Minibinder substitutions against a mitogen-activated protein kinase

A helical methionine, with leucines nearby, marks this site on the target, a mitogen-activated protein kinase. Tyrosines and acidic residues border the nonpolar patch, against which a 63-residue minibinder lays two helices. All structures and binding effects here are inferred by computation, not measured.

Target sequence: MATRWYRAPEIMLNSKGYTKPIDIWSVGCLLAEMLSNQPIFPGKHYQNQLNHILGILGSPSPEDLNCIINMKSQNYLQPLPSKTKVAWAKLFPKSDFKALDLLDRMLTFNPNKQITLEEALAHPYLEQYYHPTDEPVARNLSPLTWSWMIYPRSG

Starting binder: MKDIEELFERALKKLKDMMKKRRKKKSFLGDDDDFDDDDDTDEFIKRLIKLLKLIYKALKKKQ

Structure prediction before any mutation:
Amino acid sequence: MATRWYRAPEIMLNSKGYTKPIDIWSVGCLLAEMLSNQPIFPGKHYQNQLNHILGILGSPSPEDLNCIINMKSQNYLQPLPSKTKVAWAKLFPKSDFKALDLLDRMLTFNPNKQITLEEALAHPYLEQYYHPTDEPVARNLSPLTWSWMIYPRSG
Amino acid sequence: MKDIEELFERALKKLKDMMKKRRKKKSFLGDDDDFDDDDDTDEFIKRLIKLLKLIYKALKKKQ
Repeated sequence: MATRWYRAPEIMLNSKGYTKPIDIWSVGCLLAEMLSNQPIFPGKHYQNQLNHILGILGSPSPEDLNCIINMKSQNYLQPLPSKTKVAWAKLFPKSDFKALDLLDRMLTFNPNKQITLEEALAHPYLEQYYHPTDEPVARNLSPLTWSWMIYPRSG
Repeated sequence: MKDIEELFERALKKLKDMMKKRRKKKSFLGDDDDFDDDDDTDEFIKRLIKLLKLIYKALKKKQ
């Protein structure tokens, strides 16, 4: 079983710019695998892997392609037929909609739009089981209160 | 259909195996394998495992 089945597309397409050791994408693939008892993206090689991913997620937008620095990767992606996203409920018709919402946010092509680890732990699907050990979640995760406090005073 | 516990144990093993491969590549590259970078990586990995365990608990309840 190849580890590439759990590797995020941005890492596959731009290893120079993205070197995360393990990411949320991998856990998303494992969630999907637990829902269906089979790997969601069982690619035989890099191009086949990417085709599996795009076959479900659909073609990335131009904004999402900005994650790719490698021109050869863009040249491969650009001429592909446009693909529409497949609904997760169609792939997993017996699954809880909250589980599928979490899955959707984890299996996002653009890492800047992907749910963070903290956000995933706090997701409504897991709400009854998540117990933050040291801090209130709202205070740590809220940009409303803390993002204004970062300017030094020069005298 | 396989039992959700068996599926979770397989998923957990896969996640841990992927983490071990990344640790070995770090050790191969440098002398820094026992410093702050390791601590940050270990904490992130522990939280990923926690996330997978929470997912298992939610799936086990059959939401």

1. Relative to the starting design, would Lys2→Met, Ile4→Thr and Lys14→Arg be expected to raise or lower binding? Prediction: Neither; binding likely stays about the same. On binder helix 1, Arg14 keeps lysine's hydrogen bond to target Tyr6 and salt bridge to target Glu33, suggesting that either long, positive side chain serves. Binder positions 2 and 4 make little contact before or after. The substitutions are dropped.

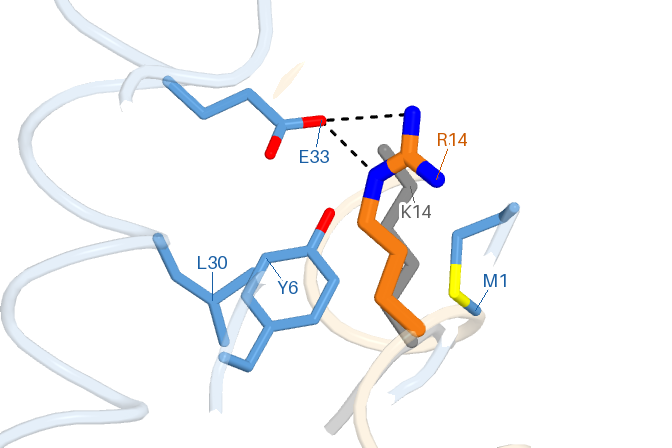
Lys14→Arg beside target Met1, Tyr6, Leu30 and Glu33, with the old side chain gray, the new one orange and target residues blue. The close-ups each come from a single predicted structure, whose polar contacts are dashed; only those that persist from model to model count as bonds in the text.

2. How do Leu15→Met, Thr41→Val and Leu54→Gln alter the interaction? Prediction: Its computed strength is essentially unaltered, and the starting design stays. On binder helix 2, polar Gln54 gives up leucine's contacts with target Leu126, Tyr129 and Tyr130. The binder shifts, its Met15 only grazing target Leu30, while its Val41 gains a possibly compensating contact with target Met34.

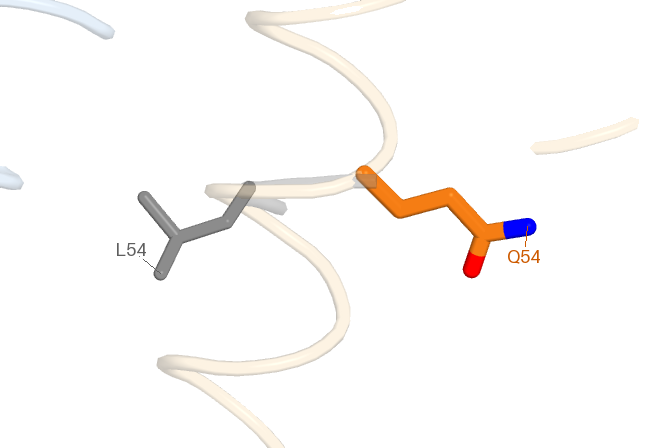
Leu54→Gln, with the old binder laid onto the new pose and no target residue near enough to draw.

3. Do Phe8→Tyr, Arg47→Gln and Leu59→Thr weaken or strengthen the binder's grip? Prediction: They weaken the modelled grip and are discarded. The binder sits differently, its residue 8 moving from target Met34 to Pro21 and Ile22. Neutral binder Gln47 loses the salt bridge to target Glu118, and binder Thr59 leaves target Met34 and Tyr125. Any of these losses could contribute.

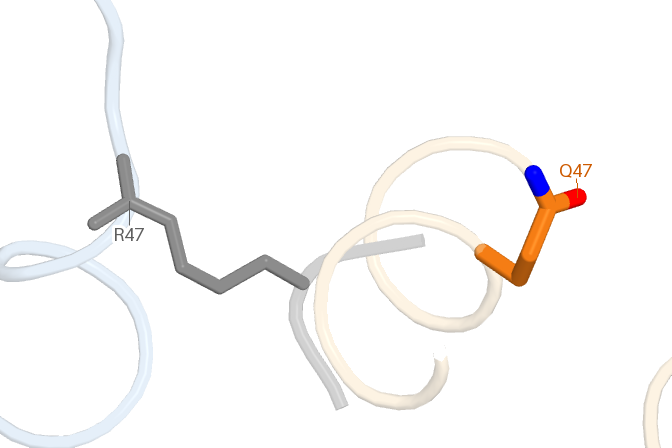
Arg47→Gln, with the old binder laid onto the new pose and no target residue within drawing range.

4. Would Phe44→Pro, Leu51→Ile and Ala58→Tyr raise or lower binding? Prediction: Lower it sharply, most likely, so none is kept. These helix 2 positions originally touch target residues including Leu117, Val27 and Tyr125, respectively, but the variant cannot be placed reliably. Proline may disturb the helix, or tyrosine may overfill alanine's space.

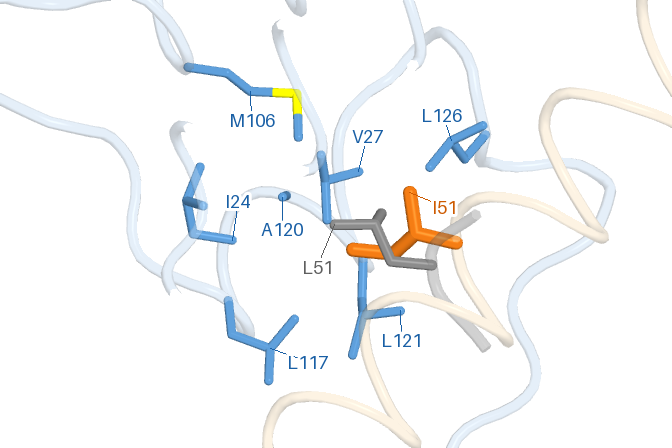
Leu51→Ile laid onto the earlier pose, near target Val27, Leu117, Ala120 and Leu121.

5. What do Ala11→Glu, Leu51→Lys and Leu54→Met do to the interaction? Prediction: It is expected to be greatly diminished, and the set is dropped. No dependable pose emerges. In the starting binder, Ala11 rests on target Leu30 and Met34, while binder Leu51 nestles among target Val27, Leu117, Ala120 and Leu121. Burying charges in such nonpolar surroundings is probably costly.

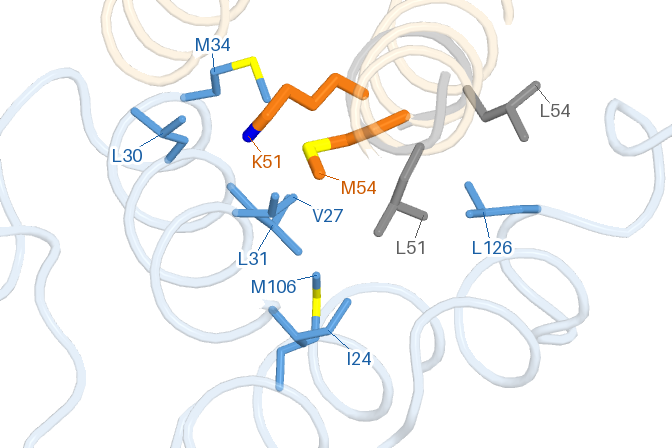
Leu51→Lys and Leu54→Met laid onto the earlier pose, near target Val27, Leu30, Met34 and Leu126.

6. Is the grip weaker or stronger with Lys14→Ala, Lys50→Tyr and Lys57→Ala? Prediction: Weaker in the model, so the starting design stands. Binder Ala14 cannot supply lysine's bonds to target Tyr6 and Glu33. That loss may outweigh the gains of binder Tyr50, which adds contacts including target Leu121 and Pro136 and a hydrogen bond to the target's His131 backbone. Binder Ala57 still touches target Tyr129.

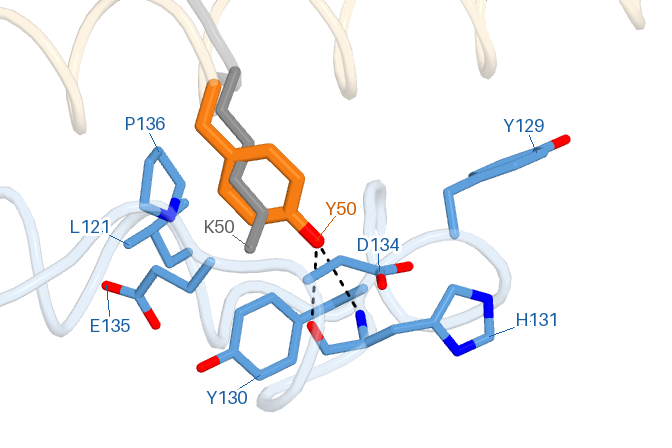
Lys50→Tyr with target Leu121, Tyr130, His131 and Pro136.

7. Should Lys14→Asn, Leu48→Arg and Leu54→Phe raise or lower binding? Prediction: Lower it, most likely; none carries forward. The binder's shorter Asn14 retains only target Met1, and its Arg48 merely brushes target Ile22 and Asp23, losing leucine's contact with target Val27. Binder Phe54 reaches target Leu121, apparently too little to offset the lost polar bonds and nonpolar packing.

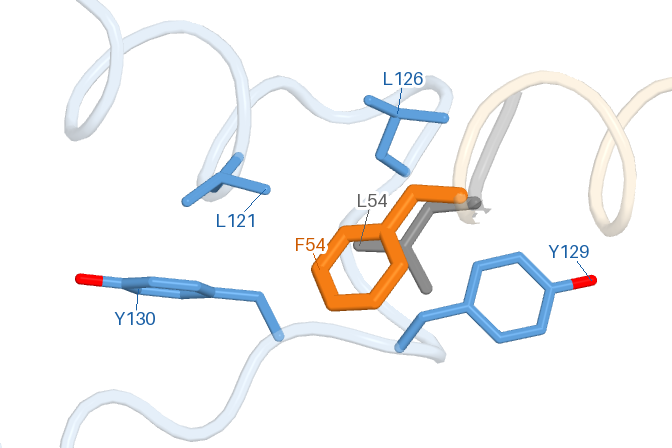
Leu54→Phe with target Leu121, Leu126, Tyr129 and Tyr130.

8. How does the interaction respond to Leu7→Phe, Arg47→His and Gln63→Arg? Prediction: Its computed strength falls steeply, and the set is discarded. Binder His47 keeps target Leu117 but loses the salt bridge to target Glu118. Binder Phe7 trades target Met34 for Glu33, and other helix 1 contacts disappear, perhaps because the ring unsettles that helix. The binder's terminal residue 63 stays clear of the target.

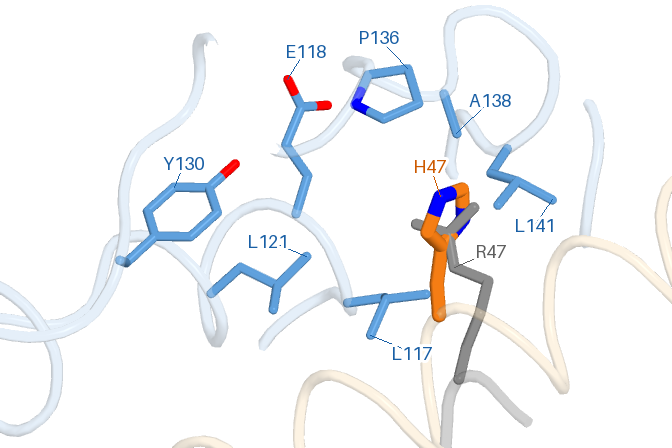
Arg47→His with target Leu117, Glu118 and Leu121.

9. Do Lys2→Trp, Leu51→Trp and Ile55→Val loosen or tighten the grip? Prediction: They likely loosen it greatly and are dropped. Without a trustworthy pose, the cause is uncertain. Tryptophan may be too large for the pocket around binder position 51, and valine may fall short of target Leu31 and Leu126, which binder Ile55 reaches.

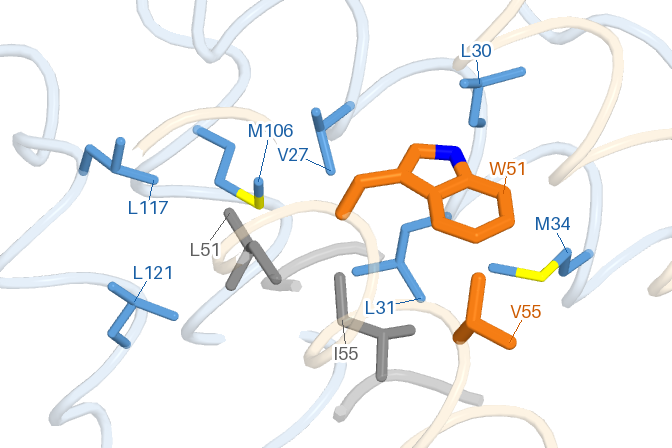
Leu51→Trp and Ile55→Val laid onto the earlier pose, near target Val27, Leu31, Leu117 and Leu121.

10. Would binding rise or fall with Leu51→Ile, Ile55→Thr and Gln63→Tyr? Prediction: Fall, most likely, so the starting design remains. Binder Ile51 keeps leucine's partners, and binder Tyr63 makes no lasting contact. Binder Thr55 still meets target Leu31 and Leu126, but its hydroxyl may suit them poorly. The backbone hydrogen bond from binder Leu59 to target Tyr125 also disappears.

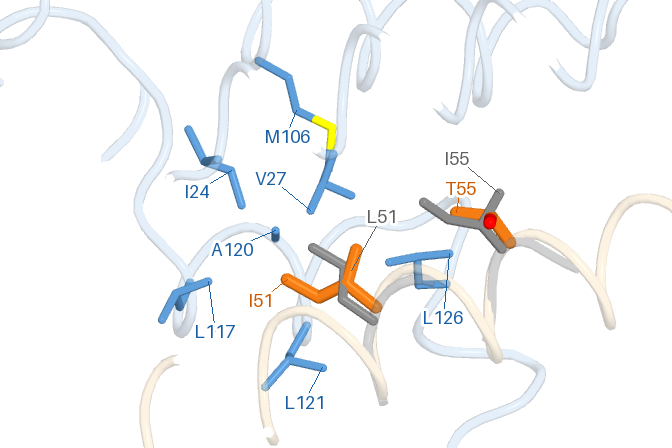
Leu51→Ile and Ile55→Thr with target Val27, Leu117, Leu121 and Leu126.

11. How do Lys2→Pro, Lys57→Leu and Leu59→Ile alter the interaction? Prediction: It is enhanced in the model, making this the best design so far. Binder Ile59 adds target Leu35 while keeping target Met34 and Tyr125. In the binder's opening loop, Pro2 settles against target Asn37, and binder Leu57 offers target Tyr129 a nonpolar partner in place of lysine. Improved packing is plausible, though no substitution can be credited alone.

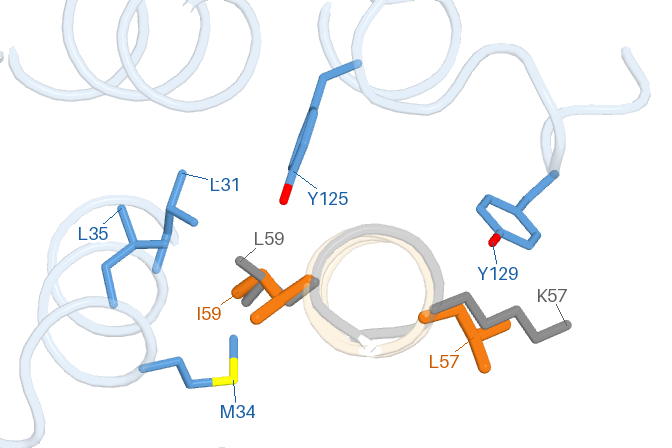
Leu59→Ile and Lys57→Leu with target Met34, Leu35, Tyr125 and Tyr129.

12. Do Arg10→Asn, Leu15→Ile and Arg47→Met weaken or strengthen this new design's grip? Prediction: Neither; the modelled grip is essentially unchanged, and they are not kept. In a different pose, binder Ile15 meets target Leu30, Glu33 and Met34. Binder Asn10 and Met47 lack stable contacts, so the salt bridges from position 47 to target Glu118 and Glu135 vanish. The contacts do not readily explain the even result.

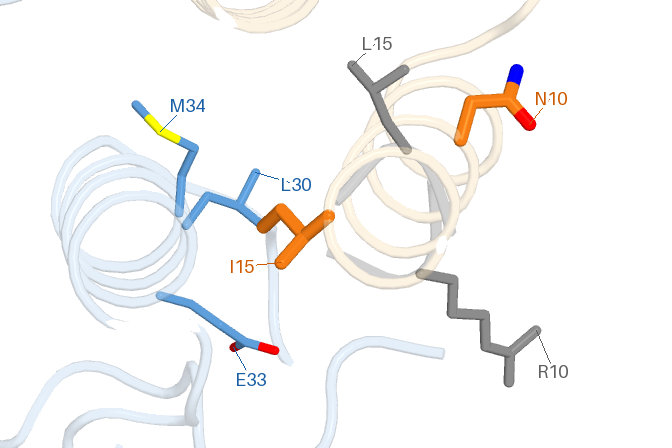
Leu15→Ile and Arg10→Asn near target Leu30, Glu33 and Met34, with the old binder laid onto the new pose.

13. Relative to the best design so far, would Met19→Ala, Arg22→Ala and Lys24→Arg raise or lower binding? Prediction: Raise it, most likely, and all three carry forward. Binder positions 19 and 22 give up target Asp23, including a salt bridge, while binder residue 24 remains out of contact. Binder Ala22 now rests on target Pro21, and binder Met18 and Ile45 gain target Ile22. Smaller side chains may let this end of helix 1 fit more snugly.

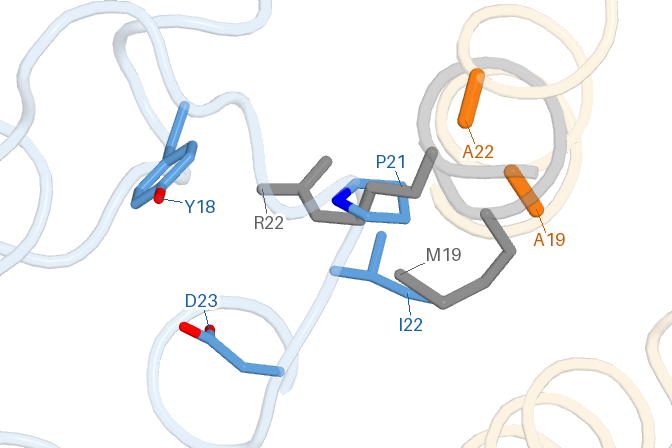
Arg22→Ala and Met19→Ala with target Tyr18, Pro21, Ile22 and Asp23.

14. What effect do Met1→Thr, Lys25→Leu and Lys62→Leu have on the interaction? Prediction: Little or none is expected, so the round 13 design stays. Binder Thr1 loses target Ser36 and Asn37, and binder Leu62 touches target Asp96 without lysine's salt bridge. Binder residue 25 contacts nothing steadily either way. These peripheral interactions seem dispensable.

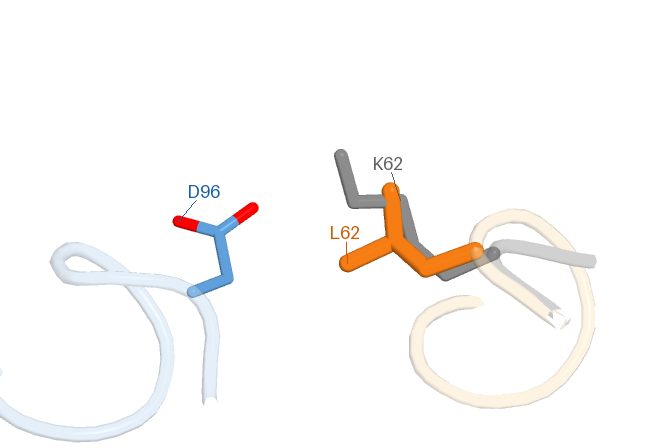
Lys62→Leu with target Asp96.

15. Is the grip looser or tighter with Leu15→Tyr, Ile45→Val and Ile55→Leu? Prediction: Much looser in the model; the set is dropped. Binder Leu55 exchanges target Met34 and Leu102 for Tyr125, and binder Val45 loses target Ile22. Binder Tyr15 adds target Ile22 and Val27, but its bulk may disturb the neighboring fit.

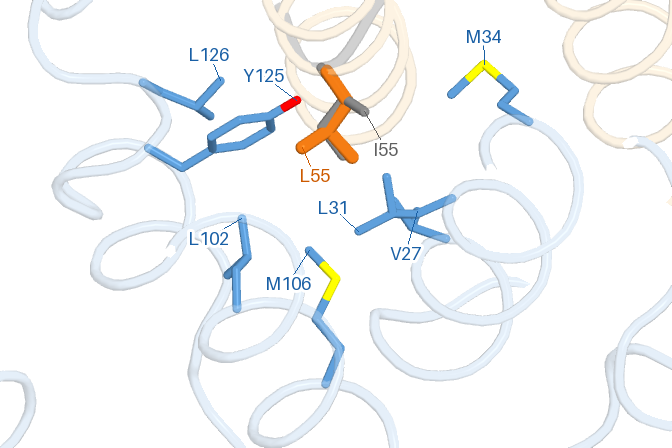
Ile55→Leu with target Leu31, Met34, Leu102, Tyr125 and Leu126.

16. Would Lys14→Tyr, Lys21→Asn and Ile59→Trp raise or lower binding? Prediction: Lower it, most likely, and none is kept. The pose moves, binder Tyr14 loses the bonds to target Tyr6 and Glu33, and binder Asn21 loses a faint contact with target Thr3. Binder Trp59 hydrogen-bonds to the target's Met34 backbone but leaves target Leu35. As in rounds 6 and 7, the missing charge at binder position 14 is a plausible cause.

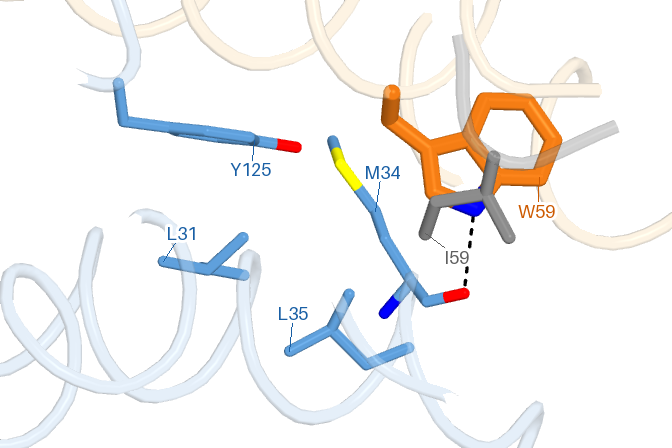
Ile59→Trp with target Leu31, Met34, Leu35 and Tyr125.

17. How do Asp17→Ser, Leu51→Phe and Leu57→Gln alter the interaction? Prediction: Its computed strength is greatly diminished, and they are discarded. Binder Phe51 keeps leucine's partners and adds target Ile24, Leu102, Met106 and Leu126. Binder Gln57 gains a backbone hydrogen bond with target Tyr129, and binder residue 17 still only grazes target Met1. Yet binder Leu52 and Leu54 lose contacts, so the ring may be crowding the pocket.

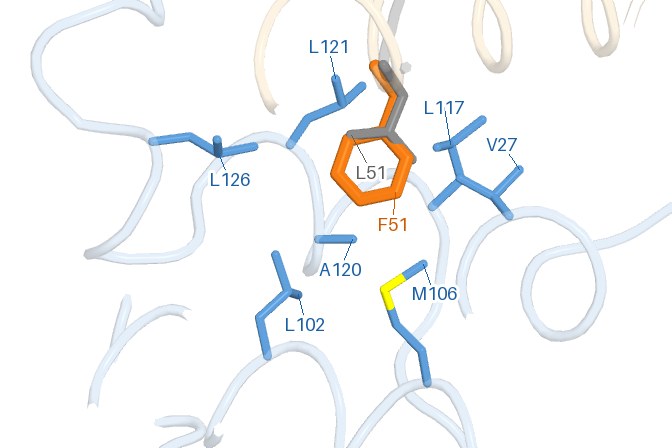
Leu51→Phe with target Val27, Leu102, Met106, Leu117 and Leu126.

The best design overall comes from round 13 and carries Lys2→Pro, Met19→Ala, Arg22→Ala, Lys24→Arg, Lys57→Leu and Leu59→Ile. It is predicted to bind far better than the start, with a confidently modelled interface.

Final binder: MPDIEELFERALKKLKDMAKKARRKKSFLGDDDDFDDDDDTDEFIKRLIKLLKLIYLAIKKKQ

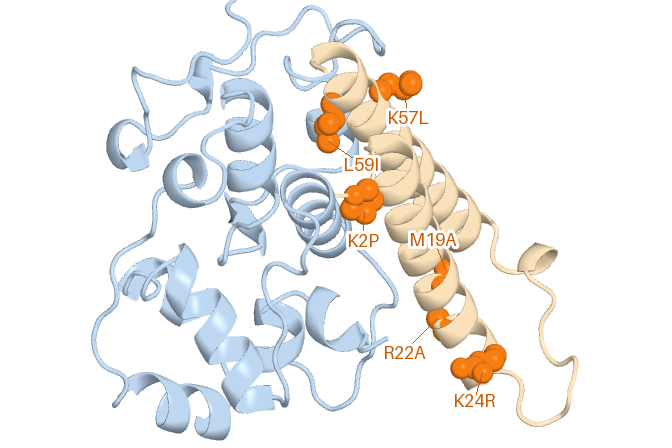
The final complex, with the target pale blue, the binder pale orange and side chains that differ from the start as orange spheres.

What does this target want? Because substitutions come in groups, lessons about single positions are inferences. The predictions favor a closely fitted aliphatic core: binder Leu51 among target Val27, Leu117, Ala120 and Leu121, and binder Ile55 against target Leu31, Met34, Leu102 and Leu126. Every round changing either lowers predicted binding. Binder Leu7, Phe8, Ala11, Leu52 and Ile59 surround target Met34 with nonpolar side chains, while binder Leu48 covers target Val27.

Around this core, the predictions favor lysine or arginine at binder position 14 for target Tyr6 and Glu33. Binder Arg47 pairs with target Glu118, although one differently posed variant manages without it. The favorable sets include small residues at binder positions 19 and 22, and Pro2 together with Leu57 and Ile59. The predictions argue against charges, polar groups or added aromatic bulk in the core, even when a larger side chain touches more of the target.